# Designing a minibinder against a Deinococcus thioesterase

The target is a thioesterase from Deinococcus.

Target sequence: MSETSAPPAAPDRTRMPDLNWSDAHRAQLQMRYSDIDTNHHVNNGRYGEYLENARIQLMHDVGLWGEGERAVLARMEMDYVQEIRWGQALVVESLIEKIGRSSWTVMARILADGMPCAFARTVIVRVNAEHRPEPIPDGVREALRPLMVRG

Starting binder: MKIELLKEGDFEGFLIEIYAKYPIGAKEPDQYFVALDDKKRRKAHNFTFFIDDFEDPEEAFDEAKKLVKELQ

Backbone model:
């Protein structure tokens, strides 16, 4: 006798790709009291701030951080899965989907007390002081490779 | 880095939020951080505008409305 079983269906609330997060960059973040609105939600802009702070930590760790370095968020699409509540421990896990000439795409999730709260796909562009795209240095490109998503 | 909410409002099913965005250690913002929250679909879209491209947050908000229409 055998019974076919499928894993529990959690994906319809996350919409996240089935990624291997074991090699992800991890950033632990501090929640501020002002992040909580009167509807007991962390606002969309604060999710973006958490993701950006995590990206800053990642870029520091791979050597693209320093005075004068500029990068802009060209676009981000985020799936809001569940609210973040005051007092939860925030961790952002990040992987790199692709690396272009001046841009890179980050796939990230926000965990609150270990539970996925949001998934984001973010396009970041390195820019110069005139806000024009600037090529990613080869050394940084190589430092990002361990974080690349593998199919 | 920090952001400060300057203006918000509803437009065509989205909540639009315009934030001033400060680079690490800066006393002056250099960008608007724009958050578009599609509550019905449980999705958010974020963008940046450069501060000097607009006279004030109201102009940035009007530009964000165009982005909402593109997402429809």
């Amino acid at each position: 006798m055998s019974e076919t079983s499928a894993p529990p269906a959690a994906p319809d609330r996350t919409r996240m790709p089935d990624l291997n997060w074991s090699d992800a960059h991890r950033a632990q973040l501090q929640m501020r009291y002002s992040d909580i609105d009167t509807n007991h939600h962390v606002n969309n802009g604060r999710y973006g701030e958490y993701l950006e702070n995590a990206r800053i930590q990642l870029m520091h760790d791979v050597g693209l951080w320093g005075e004068g370095e500029r990068a802009v968020l060209a676009r981000m699409e985020m799936d809001y899965v569940q609210e973040i509540r005051w007092g939860q421990a925030l961790v952002v896990e990040s992987l790199i989907e692709k690396i272009g000439r001046s841009s890179w795409t980050v796939m990230a999730r926000i965990l609150a007390d270990g539970m996925p709260c949001a998934f984001a796909r973010t396009v970041i562009v390195r820019v110069n002081a005139e806000h024009r795209p600037e090529p990613i240095p080869d050394g940084v490109r190589e430092a990002l490779r361990p974080l690349m998503v593998r199919g | 880095m920090k952001i400060e909410l300057l203006k918000e409002g509803d437009f065509e099913g989205f909540l639009i939020e315009i934030y001033a965005k400060y680079p690490i250690g800066a006393k002056e913002p250099d960008q608007y951080f724009v958050a578009l929250d599609d509550k019905k679909r449980r999705k958010a879209h974020n963008f940046t505008f450069f501060i000097d491209d607009f006279e004030d947050p109201e102009e940035a908000f009007d530009e964000a409305k165009k982005l909402v229409k593109e997402l429809q």

Nothing here is measured in a lab: every structure and every outcome is a computed prediction.

## K43->Y

Problem: How would you rate the binder substitution K43->Y?

Solution: Harmful to predicted binding. Binder K43, on strand 4, forms salt bridges with target E77 and D79, despite lying near the positive R15. With tyrosine, no reliable pose emerges, plausibly because a neutral ring cannot replace those charge pairs.

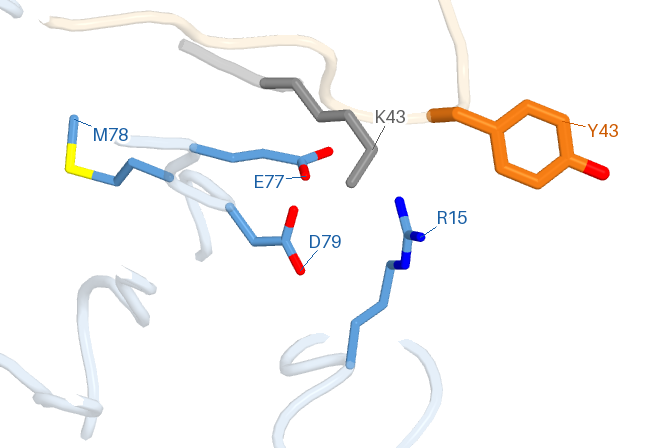
K43->Y laid onto the earlier pose near target R15, E77, M78 and D79, with the old side chain gray, the new one orange and target residues blue. Only one of the repeated predictions is pictured each time, with dashes for its possible hydrogen bonds; the text goes by what most predictions agree on, which may be fewer bonds.

## F33->Y

Problem: Does F33->Y leave predicted binding unchanged?

Solution: No, it goes up, and this variant becomes the baseline. On strand 3, phenylalanine rests against target G45 and G48, whereas tyrosine only brushes G48, L73 and M76. Binder I24 gains contact with target W65, while binder I3 loses a backbone hydrogen bond to target R46. These changes do not clearly explain the gain.

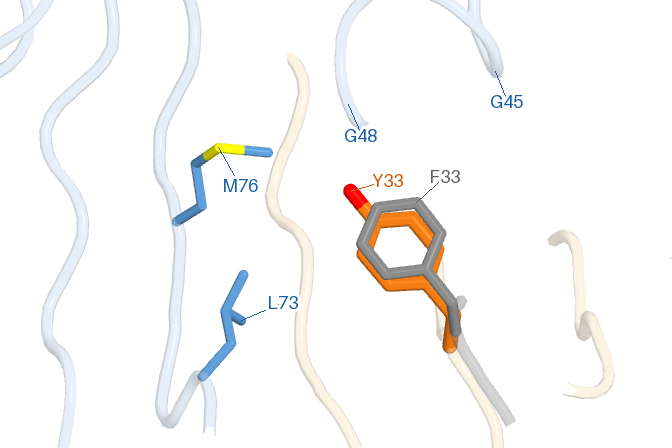
F33->Y beside target G45, G48, L73 and M76.

## A44->E

Problem: What would you expect from A44->E?

Solution: Expect much weaker binding. Binder A44, on strand 4, pairs its backbone with target M78 and nestles against M78 and Y80. The glutamate variant has no dependable pose, suggesting that this snug, largely nonpolar spot resists extra bulk and charge.

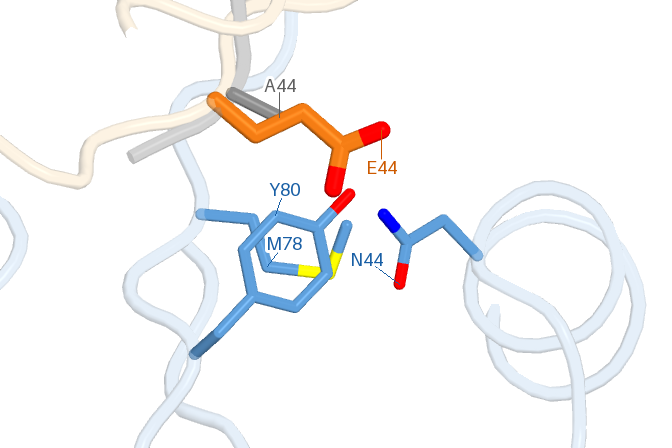
A44->E laid onto the earlier pose near target N44, M78 and Y80.

## F47->D

Problem: How does the F47->D variant compare with the baseline?

Solution: It is predicted to bind more weakly. The strand 4 phenylalanine lies against target R75. Aspartate forms no salt bridge with that arginine and merely grazes target L73 and A74. Binder T48 also loses its backbone pairing with L73, and binder I24 its contact with target W65. A broad ring apparently serves better here than a short acid.

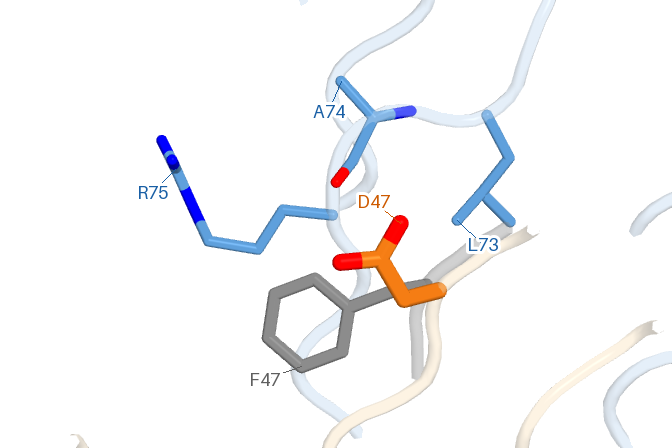
F47->D beside target L73, A74 and R75.

## Q31->F

Problem: Does Q31->F reduce predicted affinity?

Solution: No, it seems steady, and the baseline stays. On strand 3, glutamine hardly reaches target V72, while phenylalanine settles against it. An added hydrophobic contact need not bring a gain.

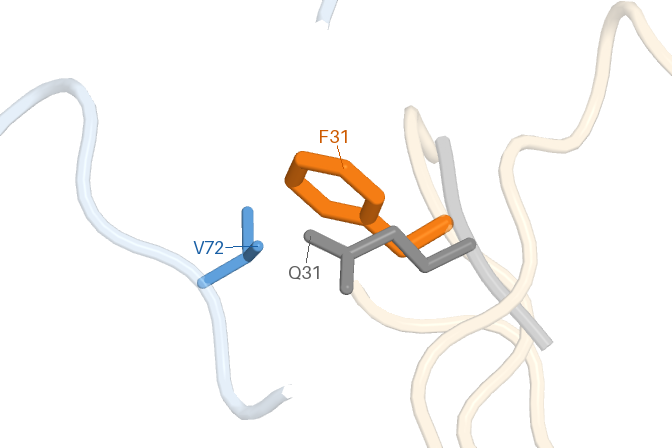
Q31->F beside target V72.

## K21->E

Problem: Should we expect K21->E to boost binding?

Solution: No, expect a steep decline. Binder K21, on strand 2, forms a salt bridge with target E52. Glutamate yields no credible pose, probably because attraction turns into repulsion.

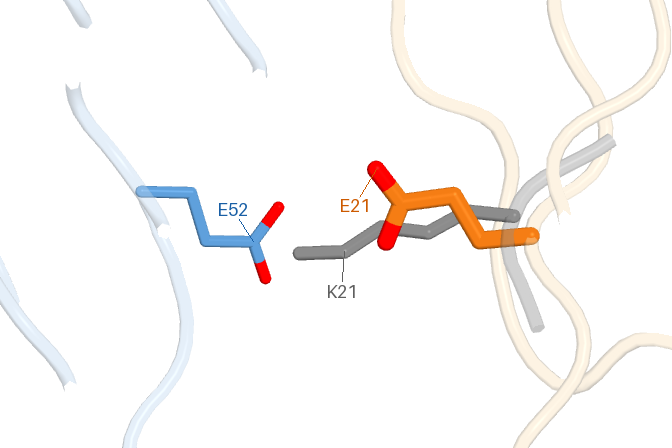
K21->E laid onto the earlier pose near target E52.

## T48->S

Problem: How would you rate T48->S?

Solution: Beneficial to predicted binding, so it joins the baseline. Serine keeps this strand 4 position's backbone pairing and packing with target L73, though threonine's side-chain hydrogen bond disappears. Binder I3 gains backbone hydrogen bonds to target R46 and E49, and binder K43 now packs against target D79. Dropping a methyl group may let the binder settle more comfortably.

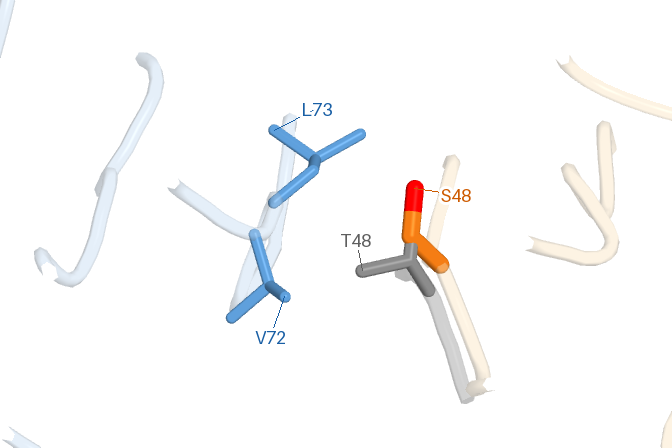
T48->S beside target V72 and L73.

## Y19->W/K43->M

Problem: Does Y19->W/K43->M leave predicted binding unchanged?

Solution: No, it falls sharply. Binder Y19, on strand 2, covers target G45, and binder K43 bridges to target D79. The variant has no reliable pose. Tryptophan may crowd the helix around G45, and methionine cannot form a salt bridge, but their effects cannot be separated.

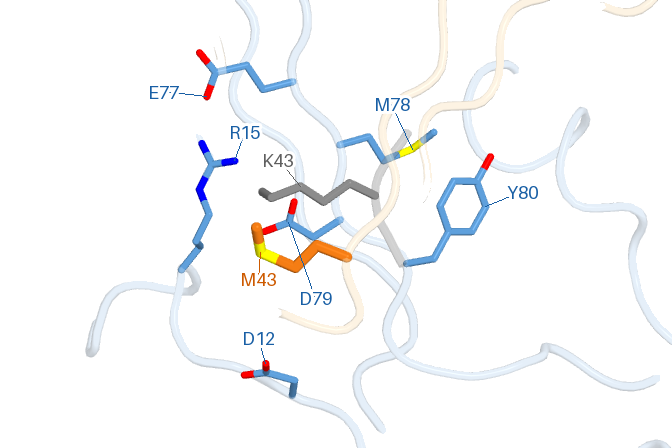
K43->M near target D12, R15, E77, M78, D79 and Y80.

## E17->K/A44->D

Problem: What would you expect from E17->K/A44->D?

Solution: Expect weaker binding, in a different pose. On strand 2, binder E17 hydrogen-bonds to the backbone of target G45; lysine instead forms a salt bridge with target E52. Aspartate at binder position 44 has no lasting contact, giving up alanine's hold on target M78 and Y80. That loss may outweigh the new bridge, though neither substitution is tested alone.

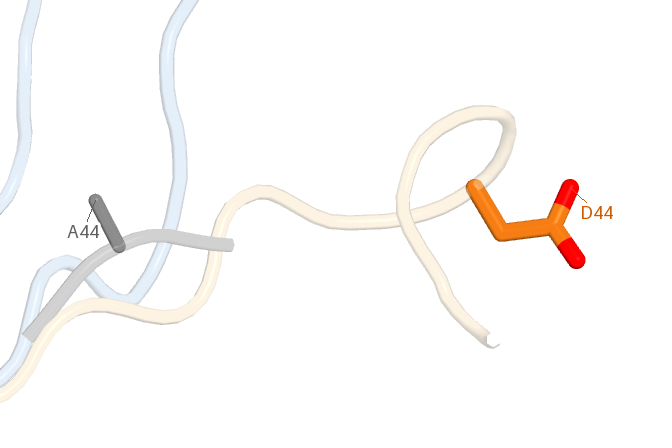
A44->D with the old binder laid onto the new pose and no target residue close enough to draw.

## D38->N

Problem: How does the D38->N variant compare with the baseline?

Solution: It is predicted to bind far more weakly, with no trustworthy pose. Binder D38, on strand 3, has no persistent target contact, so the contacts offer no explanation. Its charge might support the binder's own fold.

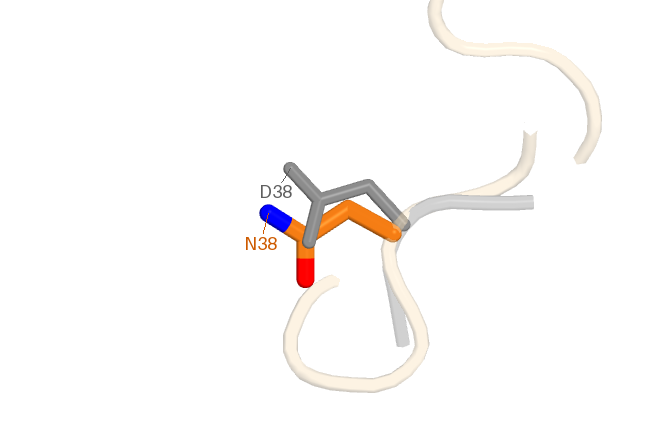
D38->N laid onto the earlier pose, with no target residue close enough to draw.

## A44->N

Problem: Does A44->N reduce predicted affinity?

Solution: Yes, greatly. Alanine's fit against target M78 and Y80 gives way to an uncertain pose. Asparagine is neutral, so charge alone cannot account for the losses at this position. Size or polarity is the likelier common cause.

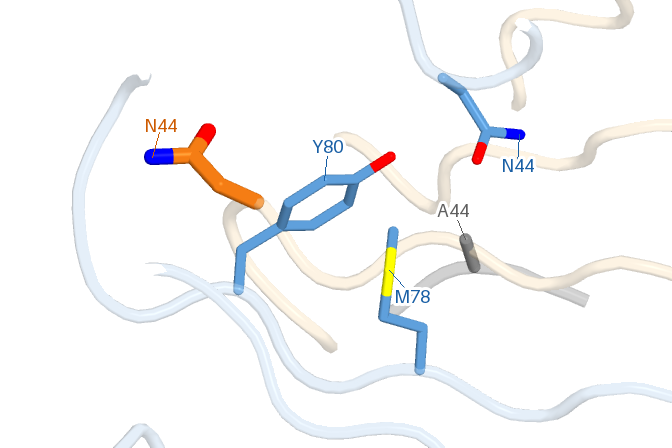
A44->N laid onto the earlier pose near target N44, M78 and Y80.

## A35->Y

Problem: Should we expect A35->Y to boost binding?

Solution: No, expect a large drop. Binder A35, on strand 3, lightly touches target N44 and G45, and tyrosine leaves no convincing pose. Light contact need not mean spare room: the ring probably collides with the target.

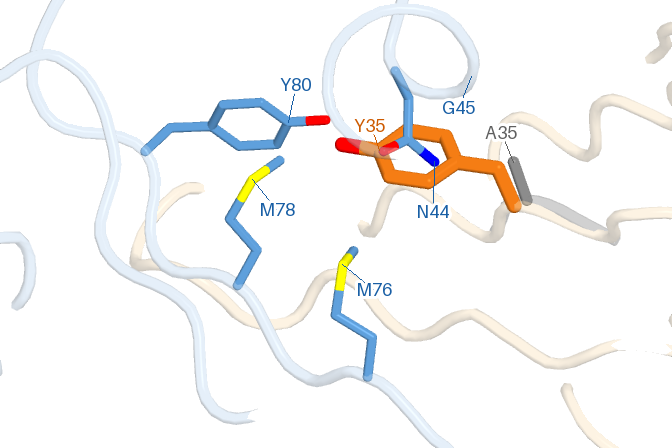
A35->Y laid onto the earlier pose near target N44, G45, M76, M78 and Y80.

## I3->L/D53->E

Problem: How would you rate I3->L/D53->E?

Solution: Beneficial to predicted binding, and both substitutions enter the baseline. On strand 1, leucine keeps isoleucine's packing against target G45 and E49 and its backbone hydrogen bonds to R46 and E49. Binder loop position 53 makes no steady contact either way. Binder F50 gains contact with target V127, while binder K43 stops packing against target D79. A subtle repositioning may be responsible, but neither substitution can be credited alone.

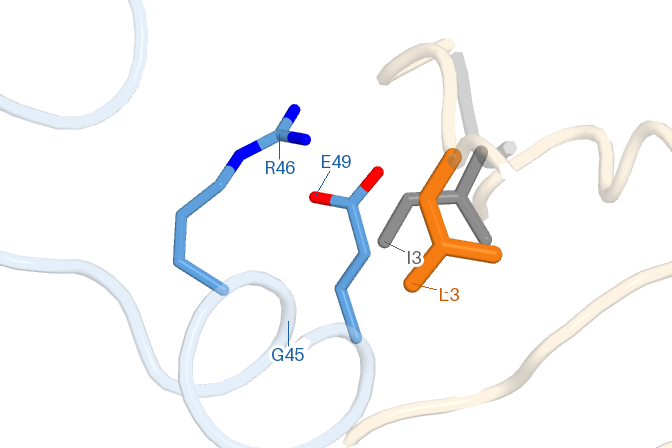
I3->L beside target G45, R46 and E49.

## A44->E/N46->D

Problem: Does A44->E/N46->D leave predicted binding unchanged?

Solution: No, it drops steeply, and no dependable pose remains. In the baseline, binder A44 sits against target M78 and Y80, while binder N46, also on strand 4, hydrogen-bonds to target N44 and pairs with and packs against M76. A44->E alone already causes a large loss, so this says little about N46->D.

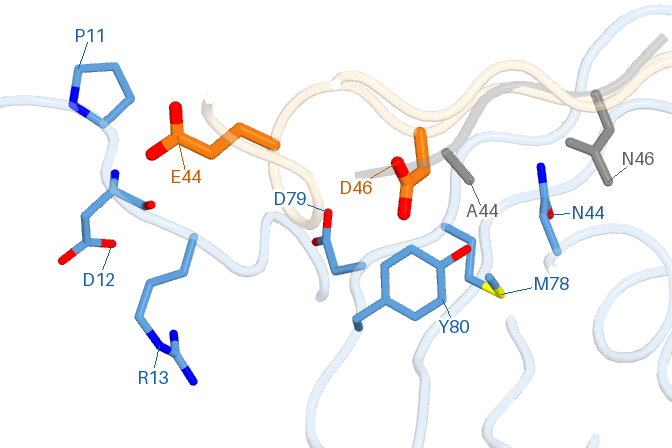
A44->E/N46->D laid onto the earlier pose near target P11, D12, R13, N44, M78, D79 and Y80.

## K43->H

Problem: What would you expect from K43->H?

Solution: Expect much weaker binding. Lysine lies against target E77 and bridges to D79; histidine gives no reliable pose. It is shorter and mostly uncharged at neutral pH. Like the tyrosine and methionine variants, it points to a need for positive charge here.

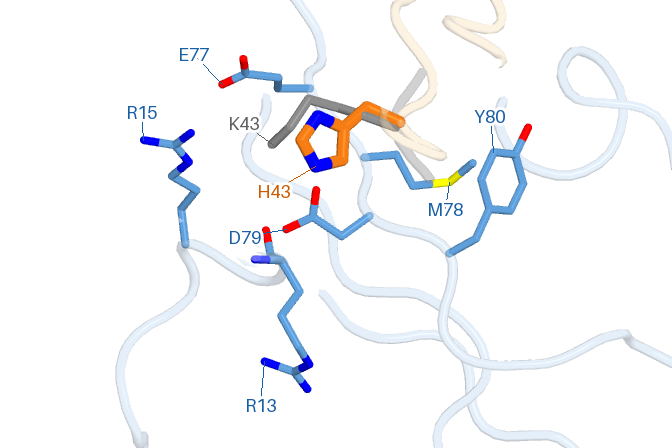
K43->H laid onto the earlier pose near target R13, R15, E77, M78, D79 and Y80.

## H45->Y

Problem: How does the H45->Y variant compare with the baseline?

Solution: It is predicted to bind more tightly and becomes the baseline. Both rings lie against target E77 from strand 4. Tyrosine may cover that side chain better, but the contacts alone do not explain the gain.

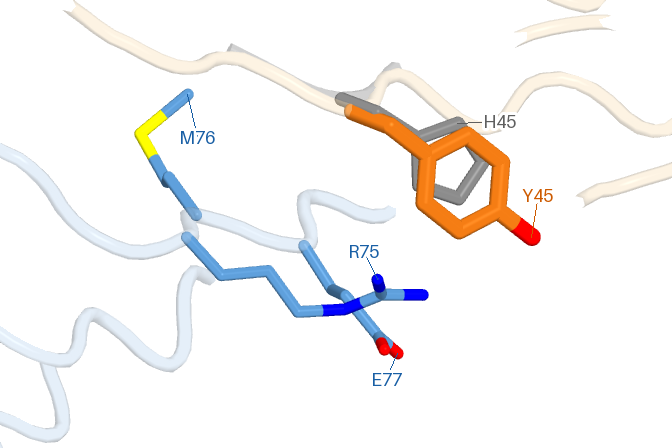
H45->Y beside target R75, M76 and E77.

## P57->A

Problem: Does P57->A reduce predicted affinity?

Solution: No, it seems steady, and the baseline keeps proline. Neither residue makes lasting target contact from this position in the binder's helix, which is consistent with the small effect.

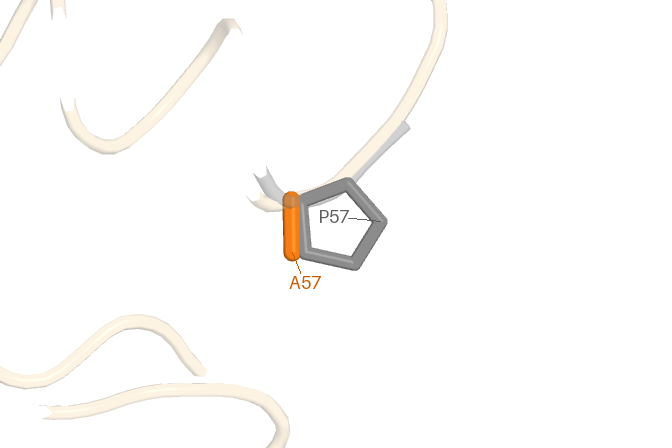
P57->A, with no target residue close enough to draw.

## The resulting design

The best design carries I3->L/F33->Y/H45->Y/T48->S/D53->E. Its modelled interface is confident, and its predicted binding is far better than that of the starting binder.

Final binder: MKLELLKEGDFEGFLIEIYAKYPIGAKEPDQYYVALDDKKRRKAYNFSFFIDEFEDPEEAFDEAKKLVKELQ

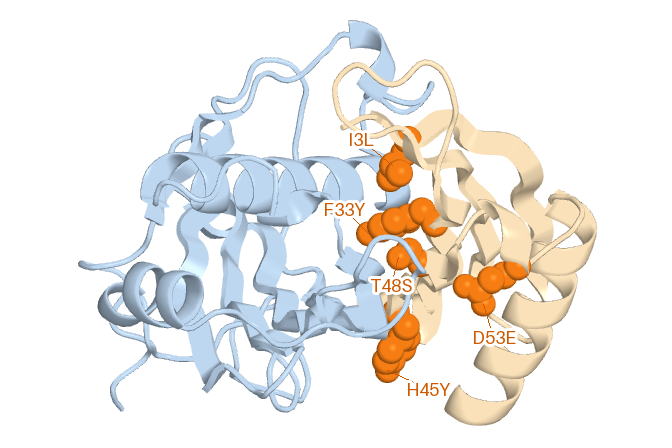
The whole final complex, with the target pale blue, the binder pale orange and the side chains that differ from the start as orange spheres.

## What this target wants

The predictions favor a binder strand running along the target's exposed strand edge. Binder R42, A44, N46 and S48 pair their backbones with target Y80, M78, M76 and L73, respectively. Along that binder strand, they favor lysine at 43 for target D79, a small alanine at 44, aromatic rings at 45 and 47 over target E77 and R75, and serine over threonine at 48. Binder F50 adds packing against target V72, V127 and H131.

On the target's helix, binder L3 and Y19 contact the region from G45 to E49, and the predictions favor a positive side chain at binder position 21 for target E52. Between helix and strand, they prefer tyrosine at binder position 33 and a small residue at 35.

The binder changes they disfavor are larger polar residues at 44, a bulky ring at 35, acids at 21 or 47, and loss of the charge at 43. They also favor keeping binder D38, even though it has no steady contact with the target.